The starting design is an 84-residue minibinder modelled against a YezG family immunity protein from the Streptococcus anginosus group. The structures and binding effects described here all come from computation, not measurement.

Target sequence: MTTVEGQIQIKIEQLLNKINESIPVHWDELYVNIEMNNDGGTVYFFFKRTDEIQFHYSVSIPKEFEISNQIFRAYYREQFNIGREFWFLFKENGLAEWSNAIISYVQGRMNLSFDYTPWLNSDFGPTDRLYYFMYQYLKYSPISDEEKEKFSQMKKFQEQFND

Starting binder: MNEFFKAITAFARENNLIYIYQEFYIDEEEDEDGNTLLVYEDYLYSEDNELAYKVRYVRFEDDYDVLLARIFDADGELVEKLVF

Predicted complex (target, then binder):
Amino acid sequence: MTTVEGQIQIKIEQLLNKINESIPVHWDELYVNIEMNNDGGTVYFFFKRTDEIQFHYSVSIPKEFEISNQIFRAYYREQFNIGREFWFLFKENGLAEWSNAIISYVQGRMNLSFDYTPWLNSDFGPTDRLYYFMYQYLKYSPISDEEKEKFSQMKKFQEQFND
Amino acid sequence: MNEFFKAITAFARENNLIYIYQEFYIDEEEDEDGNTLLVYEDYLYSEDNELAYKVRYVRFEDDYDVLLARIFDADGELVEKLVF
């Protein structure tokens, strides 16, 4: 009944709603990464509270806000499932297969972008990719020459697959 | 190197599982020399969306590379130990 574009919009709204439900405080900025492949993936986000400068990692919500791990697992499972349905929507309709979809919500404005880098074909693991996301989007600064070099290599690799 | 990620992905494929790698921090431990080890947990789900395995792994605080992983079934029994 709905177009593919309409289905994409619905999935994004569903995901953002479920993410918002999992954040126990008011927030001003949100960055979401949806990373998917044939064997699984991950969905995580960072948010910044009203009048704060530091970002909070979604995985740290139970510890930081005293939410039970069982409740948090239910939230992130729903978020993952919506993200995976979103990824399959592209695959099922013959659209370009991205490895990461990035959603930002800043000052009431939403942006969606895609990364087509085949990270699974690289030596960069999930932790490398998490810190590279923080570097790209959250103003994280490398803490060593080794990390700086790694991000430089990741950027060069990424540029091969994206415009 | 991402030998850990490749190993768990291979395990998931062999068992037709979905690998959710959230890097859920669960604990902090010390090794024999007093160094801090960070403990994380990832999950493997069946195609029916039921939890099949938990993957518990450790790394040094300042190192992205995983040292050791243990795979537990849904009943909490250890089924595999991996050293990297």

The binder's first helix rests against target D39, L120 and the stretch from D123 to P126. Its first strand pairs, through the backbone of Y19, with target D39 and G41, while binder I18 and I20 lie against a target helix bearing Y76 and F80. In the following loop, binder Y21 sits among target E35, N37, G41, T42 and P126. Later strands face target V59, F72, R73 and R77, and binder Y64 reaches from a loop to target T127, D128, Y131 and E147. Each variant is compared with its parent, the best design up to that point.

The F24→L variant's predicted engagement with the target intensifies. On the binder's second strand, phenylalanine lies against target V59 and F72. Leucine keeps F72 and trades V59 for P62 and N69, while neighbouring binder Y25 gains a backbone hydrogen bond to target V59 and touches K63. A smaller, still hydrophobic side chain plausibly lets this strand settle closer. This variant becomes the parent.

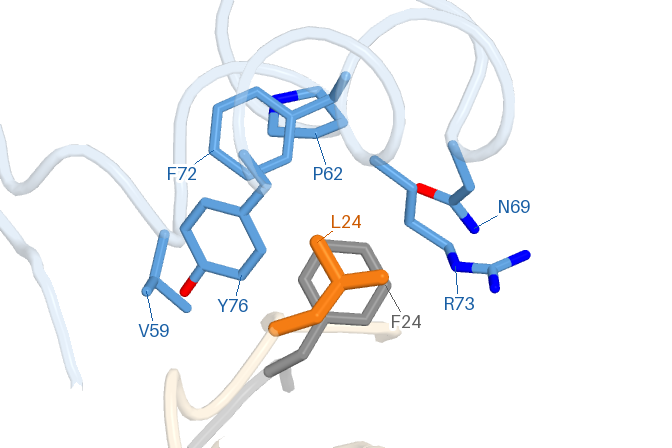
F24→L near target V59, P62, N69 and F72, with the old side chain gray, the new one orange and target residues blue. The close-ups each come from a single predicted structure, whose polar contacts are dashed; the text counts only contacts that most of the models share.

With Y40→F + Y64→E introduced, the binder's predicted affinity falls. Position 40, on the third strand, loses its contact with target V59. At 64, the tyrosine that spreads over target T127, D128, Y131, E147 and K150 gives way to a negative charge beside the negative D128. Lost packing and repulsion are reasonable suspects, but either mutation could be responsible.

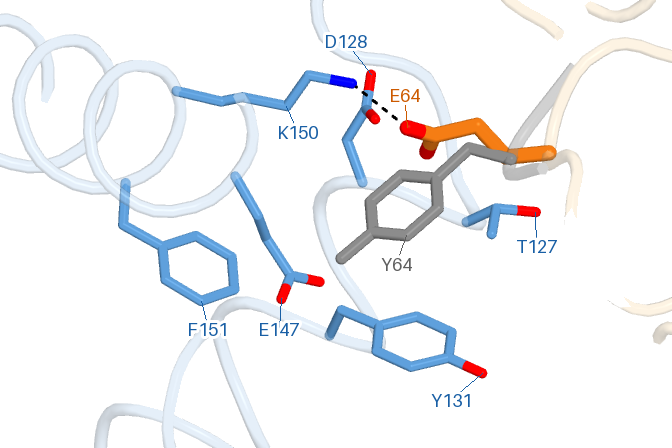
Y64→E near target T127, D128, Y131, E147 and K150.

Put simply, Q22→P + E23→G is expected to leave the binder sticking about as tightly as before. In this loop, proline exchanges packing on target Y76 for a backbone hydrogen bond to it and contacts with T42 and Y44. Glycine gives up the glutamate's hydrogen bond to target T127. Gains and losses may cancel, and the parent stays.

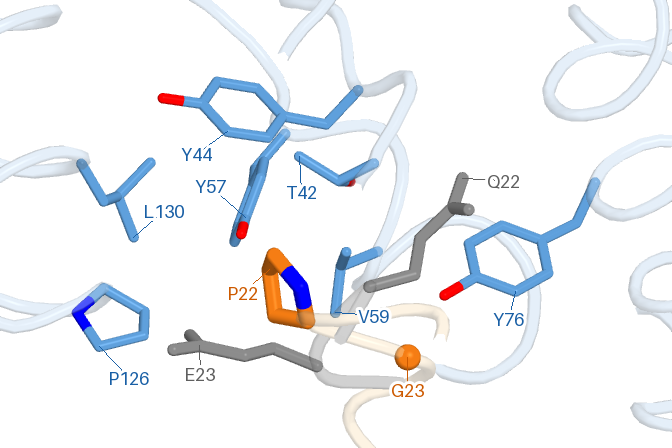
Q22→P + E23→G near target T42, Y44, V59 and Y76.

If the binder is given N49→D, it is predicted to bind much as it does already. This loop residue keeps its backbone hydrogen bond to target R77 and adds a salt bridge. Charged groups must shed water to pair, which may offset the attraction. The mutation is not kept.

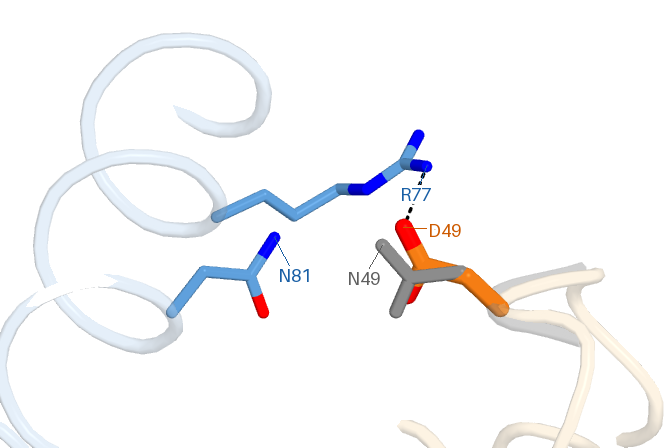
N49→D beside target R77 and N81.

The E23→V + Y64→S variant's modelled engagement fades. Valine replaces the hydrogen bond to target T127 with packing on P126 and L130. Serine hydrogen-bonds to target D128 and K150, but reaches neither Y131 nor E147. Small polar contacts may be a poor substitute for a broad ring, although the valine's share is unknown.

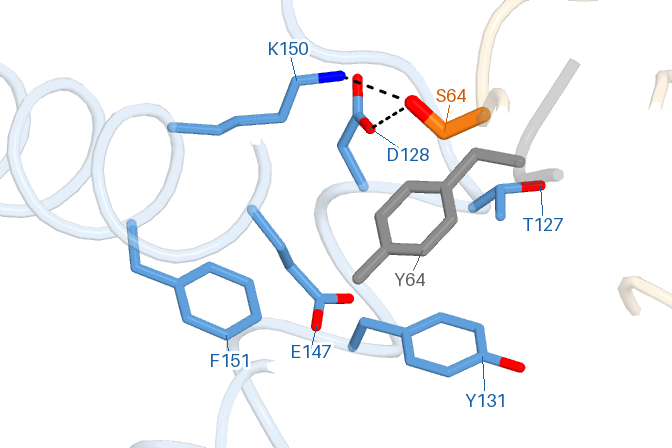
Y64→S near target T127, D128, Y131 and K150.

With Y19→V + Y64→I introduced, predicted affinity falls sharply. Valine preserves the backbone pairing with target D39 and G41, but nearby binder Y21 loses its hydrogen bonds to target E35 and N37. Isoleucine at 64 retains only target T127. Two parts of the interface are disturbed together, which may account for the size of the drop.

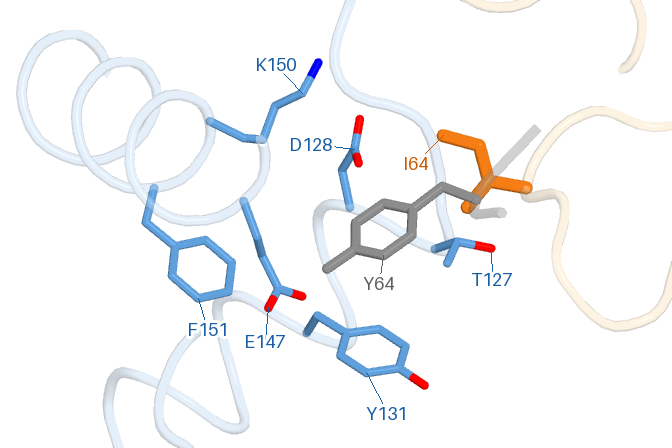
Y64→I near target T127, D128, Y131 and E147.

R59→K, in the model, makes the binder stick just about as before. The arginine, on the fourth strand, only grazes target Y131, whereas lysine hydrogen-bonds to target T127. Elsewhere, binder Y25 lets go of target V59, and binder D27 loses its salt bridge to target K63. With no net gain, the parent is unchanged.

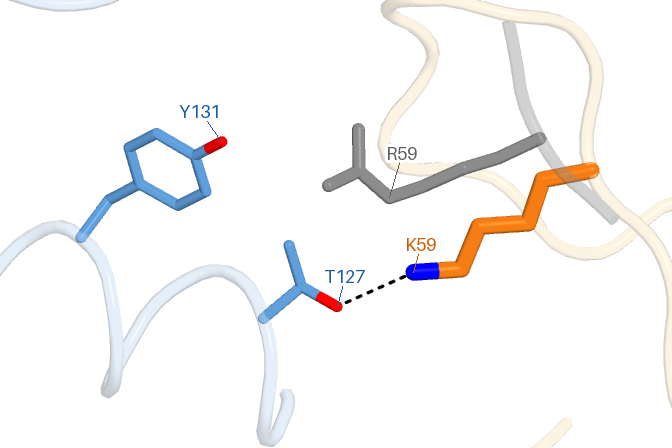
R59→K beside target T127 and Y131.

Given Y64→P, the binder is expected to bind worse. Proline touches only target T127, giving up the tyrosine's wider packing and its hydrogen bond to E147. Here position 64 changes alone, so the loss can be assigned to it. Proline also constrains the backbone, but the declines with glutamate, serine and isoleucine fit the inference that the tyrosine itself matters.

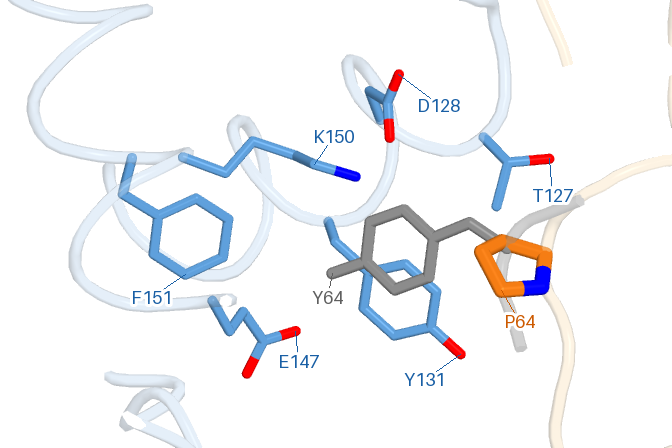
Y64→P near target T127, Y131 and E147.

The R13→Q variant's computed engagement remains about steady. On the binder's helix, a salt bridge and packing with target D39 become a hydrogen bond to the same residue. A neutral polar partner appears sufficient here, but offers no advantage, so arginine stays.

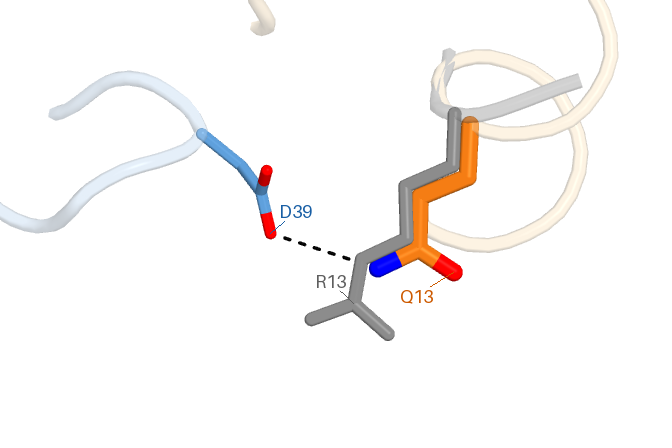
R13→Q beside target D39.

With Y19→F + D27→A introduced, modelled affinity falls. Phenylalanine lacks the tyrosine's hydroxyl but maintains the backbone pairing with target D39 and G41. Alanine, on the second strand, cannot form the salt bridge to target K63. That bridge also disappears with R59→K at no net cost, so the contacts leave the cause unclear.

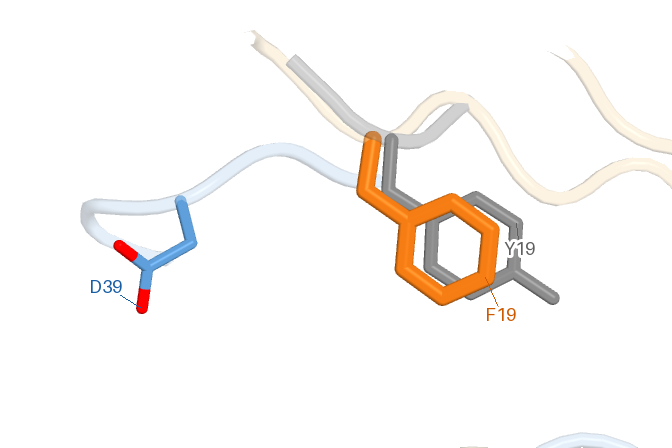
Y19→F beside target D39.

Q22→P + Y43→E is predicted to make the binder stick more tightly. Proline packs on target Y76, as glutamine does, and may stiffen the loop. On the third strand, position 43 switches from packing on target R73 to a salt bridge with it, and binder E41 pairs with that arginine too. Binder Y25 loses its hold on target V59, which binder L24 now touches. Neither mutation is tested alone, and both pass into the new parent.

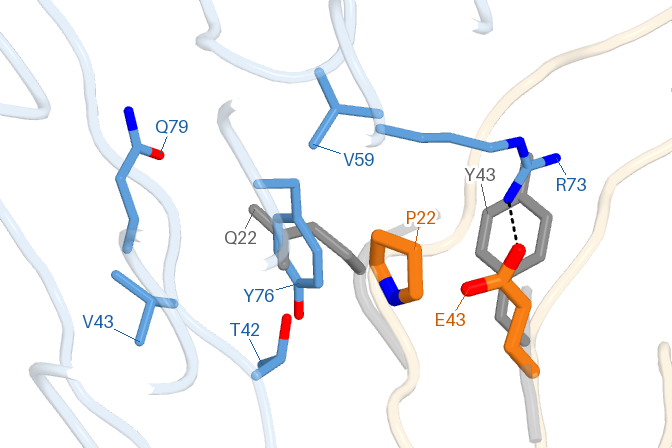
Q22→P + Y43→E near target T42, V59, R73 and Y76.

If this new parent is given N49→D, it will likely bind no differently. The asparagine now only brushes target R77 and N81, while aspartate makes a backbone hydrogen bond and a salt bridge to R77. Again the added charge pair brings no clear predicted benefit, and it is not carried forward.

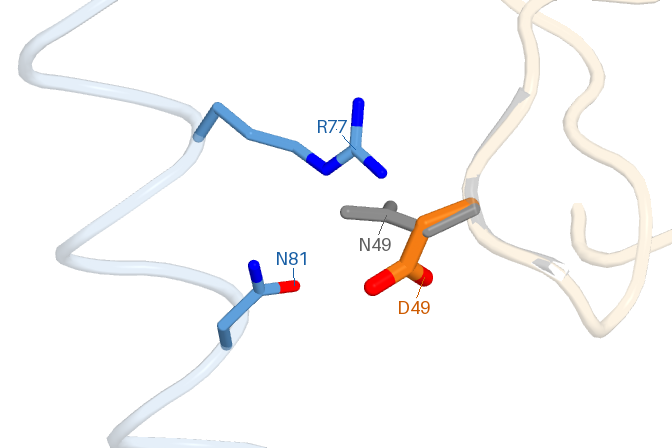
N49→D beside target R77 and N81.

The E43→K + Y45→A variant's predicted engagement intensifies. Lysine abandons the salt bridge to target R73 and puts a positive charge near R77, while alanine, on the same strand, loses the tyrosine's packing on R77. These local changes do not explain the gain. Further off, binder I18 picks up target D39, G40 and R84, so removing bulk may let the binder seat differently. The salt bridge at 43 seems dispensable, and this variant becomes the parent.

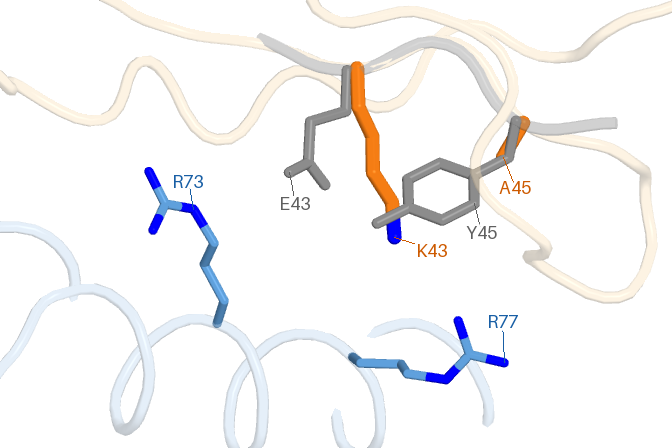
E43→K + Y45→A beside target R73 and R77.

With K6→M + Y21→K introduced, predicted affinity drops steeply, and the binder can no longer be placed reliably. In the parent, K6 on the helix only skims target S122. Binder Y21, by contrast, packs among target E35, G41, T42 and P126, with hydrogen bonds from both side chain and backbone. Losing that ring is the likelier cause, though the pairing of mutations and the uncertain structure prevent a firm conclusion.

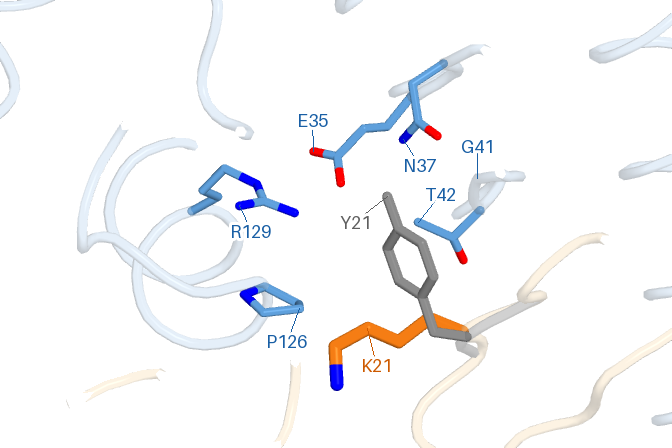
Y21→K near target E35, G41, T42 and P126, with the variant laid onto the parent's pose.

Put simply, Y19→H + Y25→L makes the modelled binder stick far less tightly. Histidine loses the backbone pairing with target D39 and G41, and leucine loses the contact with target K63. The binder shifts, taking its I18 away from target G40, F80 and R84. The first strand's attachment appears to fail, but either mutation could trigger this.

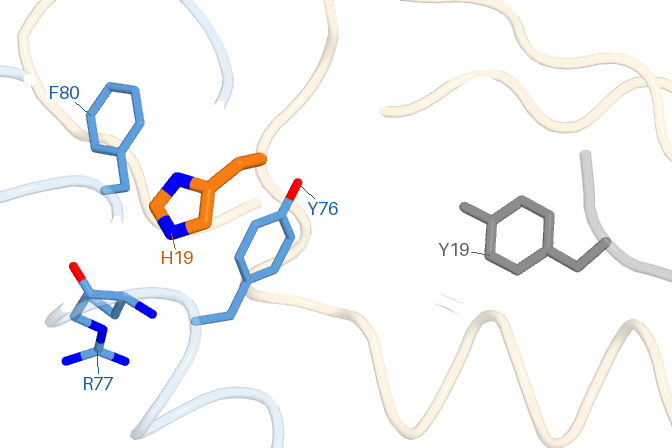
Y19→H with target Y76, R77 and F80, the parent laid onto the new pose.

The best design overall carries F24→L, Q22→P, Y43→K and Y45→A. It is predicted to bind far better than the starting design, with a confidently modelled interface.

Final binder: MNEFFKAITAFARENNLIYIYPELYIDEEEDEDGNTLLVYEDKLASEDNELAYKVRYVRFEDDYDVLLARIFDADGELVEKLVF

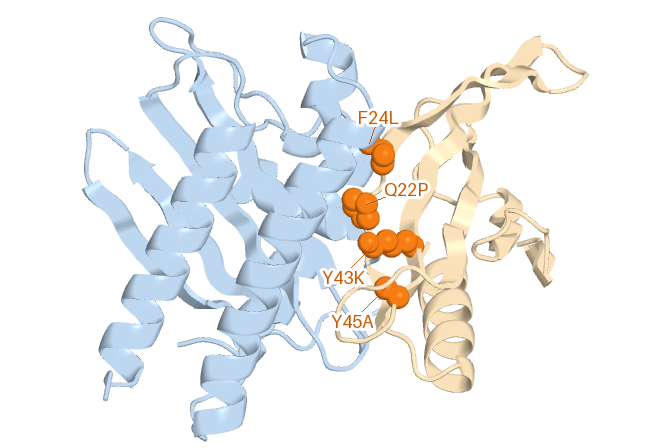
The final complex, with the target pale blue, the binder pale orange and side chains that differ from the start as orange spheres.

For this target, the predictions favor a binder strand whose backbone pairs with target D39 and G41, with hydrophobic side chains at binder 18 and 20 covering target F80 and Y76. They favor tyrosine at binder 21, among target E35, T42 and P126, and at binder 64, against target T127, Y131 and E147. Binder 24 does better with leucine than phenylalanine beside target F72. Tyrosine is also the safest choice at binder 19, although its replacements all come with a second mutation.

Proline at binder 22, lysine at 43 and alanine at 45 are supported only in combination. Polar swaps at binder 13, 49 and 59 make little predicted difference. The predictions argue against disturbing the first strand and Y21, against shrinking Y64 or putting an acid in its place near target D128, and against assuming that an extra salt bridge means tighter binding.